# Side-chain swaps in a minibinder for an E2 ubiquitin-conjugating enzyme

The target was an E2 ubiquitin-conjugating enzyme from Pentapetalae.

Target sequence: MAEKACVKRLQKEYRALCKEPVSHIVARPSPSDILEWHYVLEGSEGTPFSGGYYYGKIKFPQEYPYKPPGISMTTPNGRFMTQKKICLSMSDFHPESWNPMWSVSSILTGLLSFMMDTSPTTGSVNTTTVEKQRLAKSSMSFNCKNATFRKMFPEYVGEVQQAAAF

Starting binder sequence: NEHEVFLELADVLLERINAKLDFDEQHYDLSKRIEKGRSAGNRADYDKYKGLRKALEASFKVVNDKYDAKKAPVEKRLKIARNARLAQ

Predicted complex (target, then binder):
């Protein structure tokens, strides 16, 4: 069983992500379970998601990196159904497409890119640009009501400068 | 800076994760020995391993309290650094 190799790989990936941060992405493992990671994606300027902060989870199998993780988003976003697995080529929906050399950084970068794309997939929703923008503006308020989010990402909790959002 | 604080948090978090993994492995092994003693009618083993598991749980509480103490100032500095960046 690759449990020790899985743990070592995920620890190495976390250190690498902290050493070389990726713009618009923060992710860290749960202190109680290295197989459960939490992430926050920041919506890019020039998109309907601008000013939005999208919280979700990645759940790794014991066989990682030889089997892909499952990915979900908790924050209402207008692109993906919440609390459901997102169908990506880099997720457990497509184990035949998985490349063991891919990293958490690659997975989250791909998720952010796929979020900006309008192509439908299993678990996607069809909403207007205005609805996406509304959800982006309320995203952090939504996240801060979640006790797990507050515990995992305390640096986001508290007064956010609302004027800087424009 | 936020980057340096992020690395400090990673060190603290990984120390905690390693301690949790060690605890879980030992806790599982002791739980198996307790059940084996119970099913075999071996009261001496049952009592021994149950005591050892309780001691392990107490020692991990101390480890977790130390982690919380190490983490709190790092998280505070991270929030300050993030707020300073956003204010620019």

All structures and binding effects described here were inferred by computation, not observed in experiments.

## 1. D11S

The first candidate carried D11S in binder helix 1, where the aspartate formed a salt bridge with the target's R15. Given this swap, the binder was predicted to bind much as before. S11 made no lasting contact with the target, which suggested that the charge pair had contributed little. The starting design remained the parent.

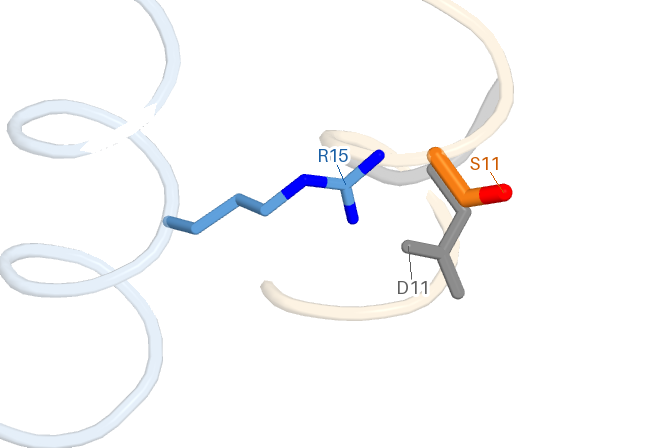
D11S beside the target's R15, with the old side chain in gray, the new one in orange and target residues in blue. In every panel, a dashed line is a polar contact in that particular model; the text follows the consensus of the predictions, so the two can differ.

## 2. L86I

L86I changed a helix 2 leucine that had no persistent contact with the target. Placed in the parent, it left modelled binding where it was. I86 only grazed the target's E159, probably too peripheral a contact for side-chain shape to matter, and the swap was not kept.

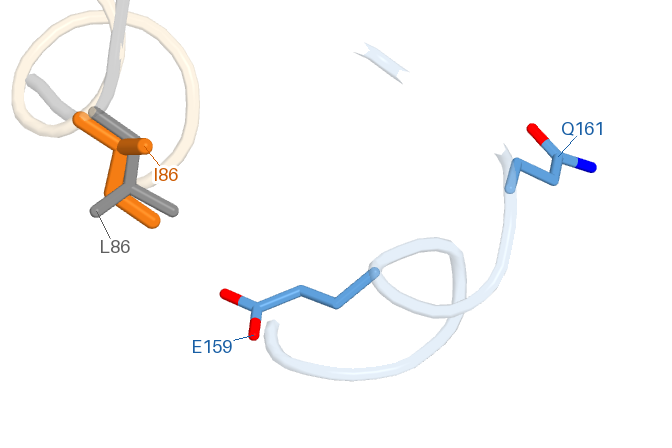
L86I with target residues E159 and Q161.

## 3. R82K

R82K replaced a helix 2 arginine that lay against the target's E155 and Y156. Predicted affinity was compromised, and the parent stood. K82 retained both the positive charge and the same partners, so the contacts did not explain the loss. Arginine's broad, flat guanidinium group may have suited this surface better than lysine's compact amine.

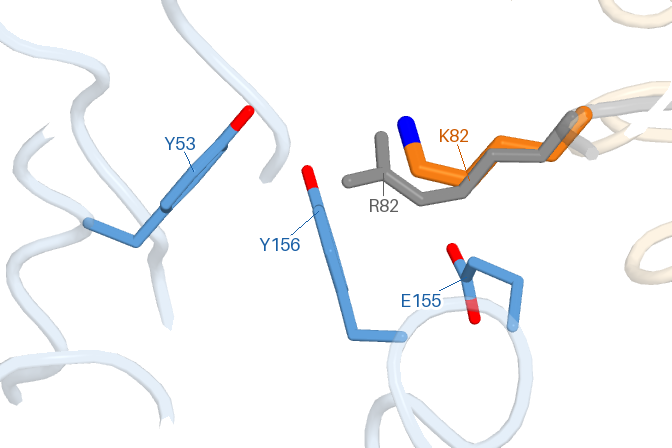
R82K with target residues Y53, E155 and Y156.

## 4. L14F

L14F altered a helix 1 leucine nestled among the target's Q11, Y14 and R15. In the model, the swap appeared severely detrimental to binding and was discarded. F14 met the same residues, while the binder's H3 gained a hydrogen bond to the backbone of target C18 and its Y67 reached target P31. The rigid ring may have been too bulky for the site, shifting the binder in a way that the added contacts could not offset.

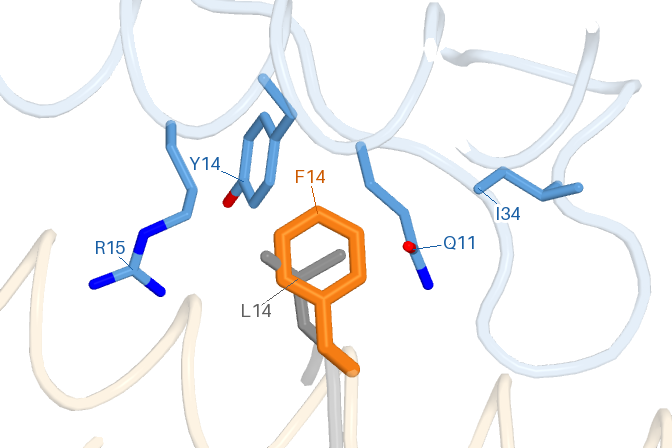
L14F with target residues Q11, Y14, R15 and I34.

## 5. L9V

L9V shortened a helix 1 side chain that only brushed the target's Y14 and R28. The resulting candidate was expected to bind no differently from the parent, which was retained. V9 made the same glancing contacts, suggesting that leucine's extra length added little at this edge of the interface.

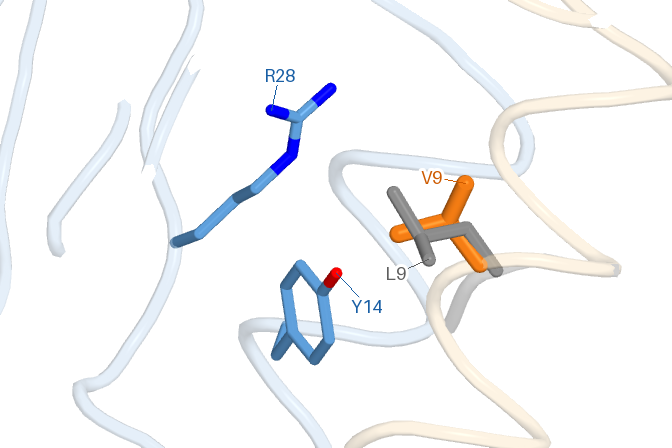
L9V with target residues Y14 and R28.

## 6. E75F

E75F replaced a helix 2 glutamate that rested on the target's P154. The swap shifted predicted binding favorably, and this candidate became the parent. F75 also rested on P154; elsewhere, binder Y67 gained contact with target P31 and binder R82 lost its packing against target E155. An aromatic ring is a better nonpolar partner for proline than a carboxylate, which was the likely source of the gain. Removing a negative charge near E155 may also have helped.

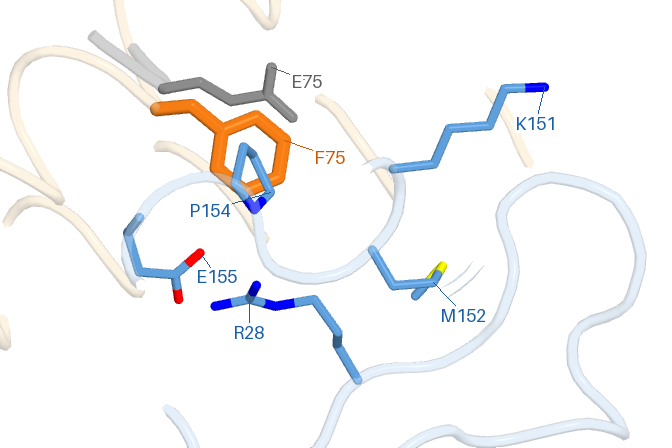
E75F with target residues R28, K151, M152, P154 and E155.

## 7. R16Q

R16Q changed a helix 1 arginine that lay against the target's P31 and hydrogen-bonded to its backbone. Computed affinity improved, and the swap joined E75F in the parent. Q16 stayed against P31 without the hydrogen bond, while binder A10 gained contact with target C18 and binder Y67 lost contact with target P31. These changes offered no clear explanation, although a shorter, neutral side chain may have let the helix settle more comfortably.

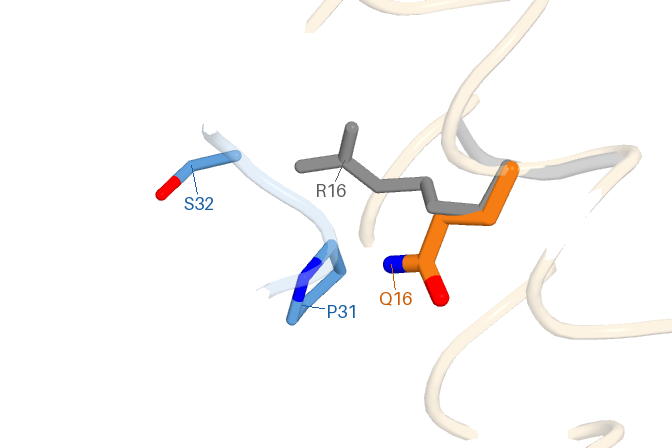
R16Q with target residues P31 and S32.

## 8. A10S

A10S added a hydroxyl to a helix 1 alanine tucked against the target's Y14 and C18. It appeared inconsequential for predicted binding and was not adopted. S10 preserved both contacts, although binder L9 lost its packing against target R28. Serine was presumably small enough to fit the same space.

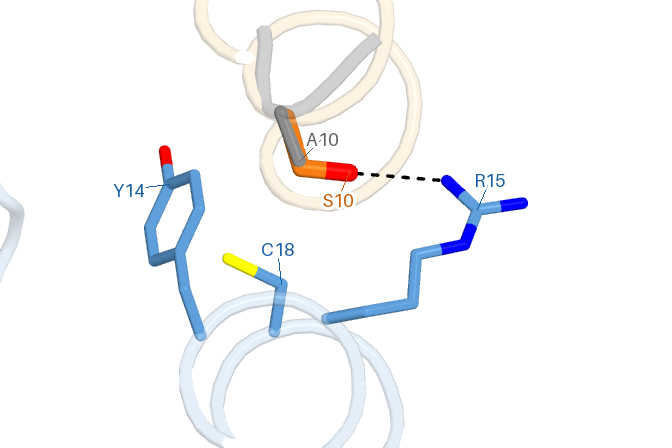
A10S with target residues Y14, R15 and C18.

## 9. L9Y

L9Y replaced the helix 1 leucine that, in the current parent, leaned on the target's R28. With tyrosine there, the binder was predicted to bind less well, so leucine stayed. Y9 still met R28, and a salt bridge appeared between binder R85 and target E42, neither of which accounted for the decline. Since valine had been tolerated, the large ring may have been awkward to accommodate.

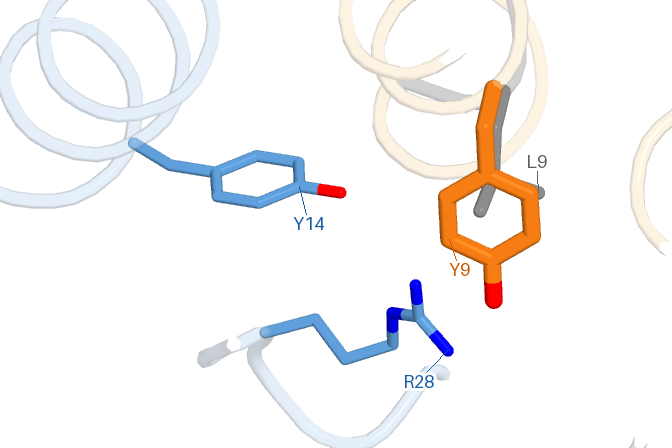
L9Y with target residues Y14 and R28.

## 10. L14A

L14A trimmed the helix 1 leucine that filled the space among the target's Q11, Y14 and R15. The swap shifted modelled binding unfavorably and was dropped. A14 retained only a faint contact with Q11, probably leaving the site underfilled. Together with L14F, this pointed to a preference for a medium-sized hydrophobic side chain, with excess bulk the costlier departure.

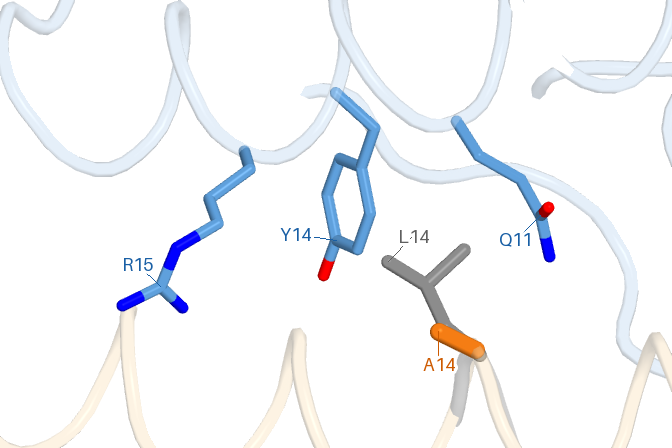
L14A with target residues Q11, Y14 and R15.

## 11. I17V

I17V removed a carbon from a helix 1 isoleucine that contacted the target's P29, P31 and I34. Predicted affinity was essentially unaltered, as was the choice of parent. V17 held P31 and I34 but no longer reached P29, and binder L13 exchanged its contact with target P31 for one with R28. The smaller branched side chain apparently still covered enough of this nonpolar patch.

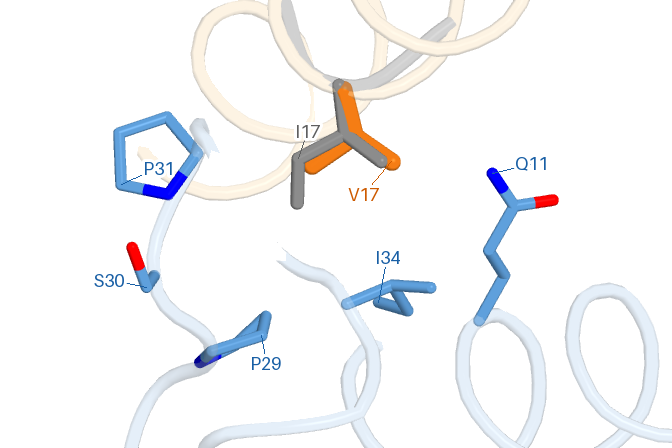
I17V with target residues Q11, P29, S30, P31 and I34.

## 12. K20I

K20I changed a helix 1 lysine that lay along the target's S32. The swap appeared detrimental to computed binding and was not carried forward. I20 touched both P31 and S32, but binder L14 lost contact with target R15. A stiff, β-branched hydrophobic residue may have suited this partly polar loop less well than a flexible lysine, disturbing the packing further along the helix.

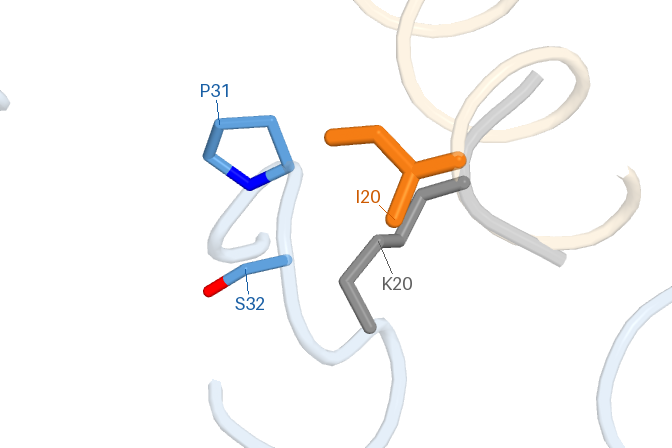
K20I with target residues P31 and S32.

## 13. L9I

L9I moved the branch point of the helix 1 leucine resting on the target's R28. The candidate was expected to bind about as well as the parent and did not replace it. I9 touched target Y14 and R28 only lightly, while binder F75 gained contact with R28. The position thus seemed indifferent among the aliphatic residues tried, though not to tyrosine.

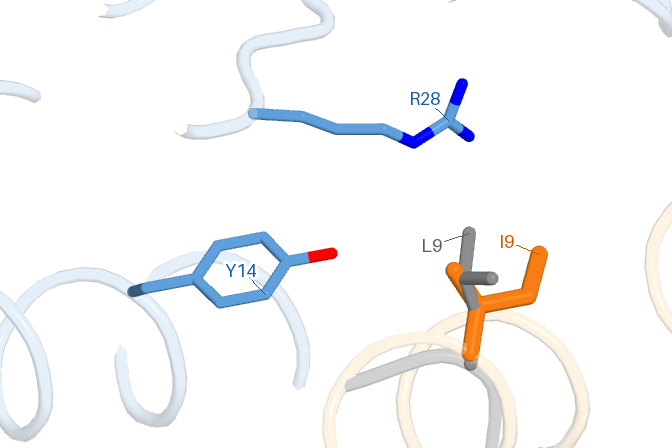
L9I with target residues Y14 and R28.

## 14. K79R

K79R replaced a helix 2 lysine that lay against the target's E155 and hydrogen-bonded to the backbone of V157. Introduced into the parent, it left predicted binding essentially in place and was not retained. R79 kept the E155 contact but lost the hydrogen bond. A long, positive side chain beside the glutamate may have been sufficient.

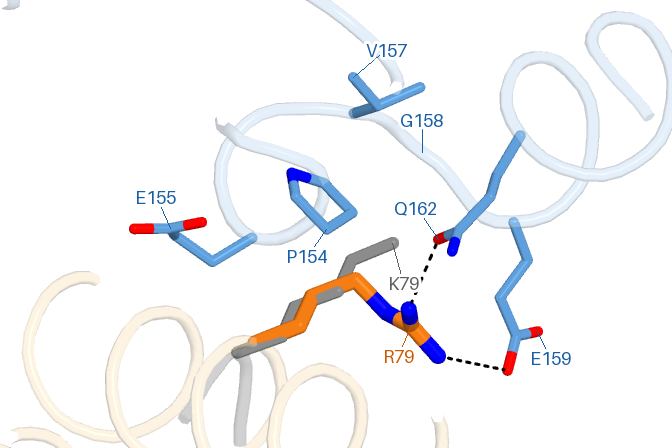
K79R with target residues P154, E155, V157, G158, E159 and Q162.

## 15. A10I

A10I enlarged the helix 1 alanine that faced the target's Y14 and C18. Predicted affinity was severely compromised, and the parent was kept. The model could not place this binder with confidence, so no new contacts could be assigned. Given the tolerance for serine, isoleucine was probably too large for a spot where the helix ran close to the target.

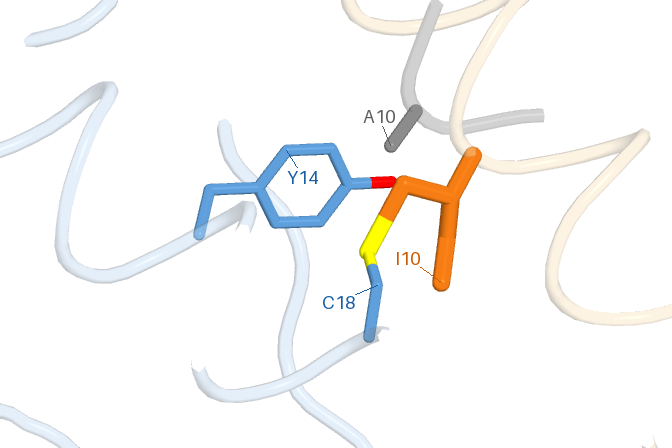
A10I with target residues Y14 and C18.

## 16. H3Q

H3Q changed a histidine near the start of helix 1 that touched the target's P21. It appeared inconsequential for modelled binding and was not taken up. Q3 contacted target K19 and P21 and hydrogen-bonded to the K19 backbone, while binder A10 lost contact with target C18. The gains and the loss may have roughly cancelled.

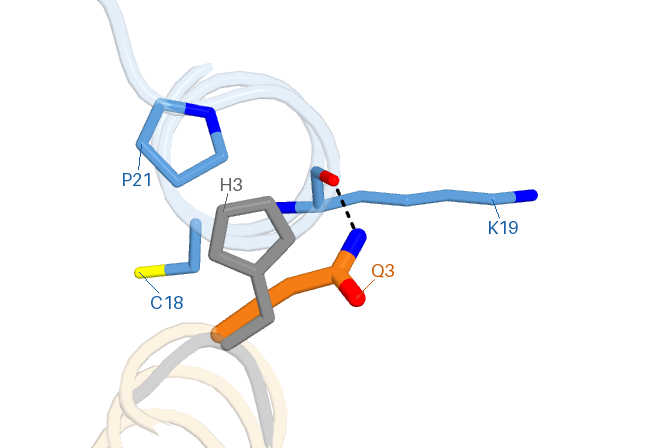
H3Q with target residues C18, K19 and P21.

## The final design and the target's preferences

The best design carried R16Q+E75F. It was predicted to bind far better than the starting design, and its interface was modelled with confidence.

Final binder sequence: NEHEVFLELADVLLEQINAKLDFDEQHYDLSKRIEKGRSAGNRADYDKYKGLRKALEASFKVVNDKYDAKKAPVFKRLKIARNARLAQ

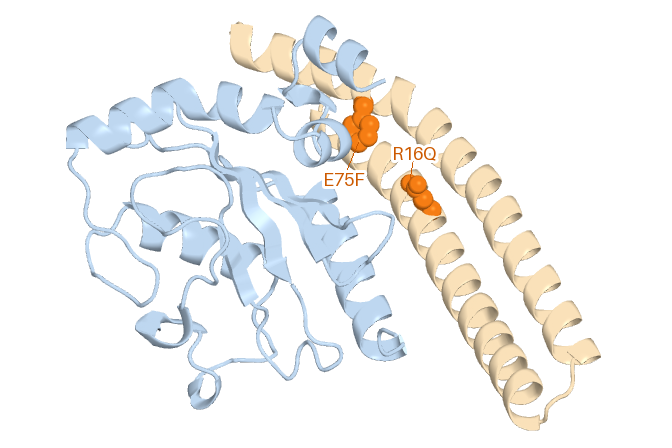
The whole final complex, with the target in pale blue, the binder in pale orange and the side chains that differ from the start as orange spheres.

The predictions favored a closely fitted, largely nonpolar face on binder helix 1. Position 10 needed a small residue, alanine or serine, against target Y14 and C18. Position 14 was best served by leucine among target Q11, Y14 and R15, and position 17 accepted isoleucine or valine against target P31 and I34. Glutamine was preferred to arginine at position 16, and an aliphatic residue sufficed at position 9. Binder F6, L7, L13 and L21 extended this face, and N18 hydrogen-bonded to target Q11, but these were never varied.

On helix 2, the predictions favored phenylalanine at position 75 against target P154, either lysine or arginine at 79 beside target E155, and arginine at 82 against target Y156. They argued most strongly against added bulk at binder positions 10 and 14, and also against alanine at 14, tyrosine at 9, isoleucine at 20 and lysine at 82. Overall, they favored side chains of fitting size and shape over additional hydrogen bonds or salt bridges.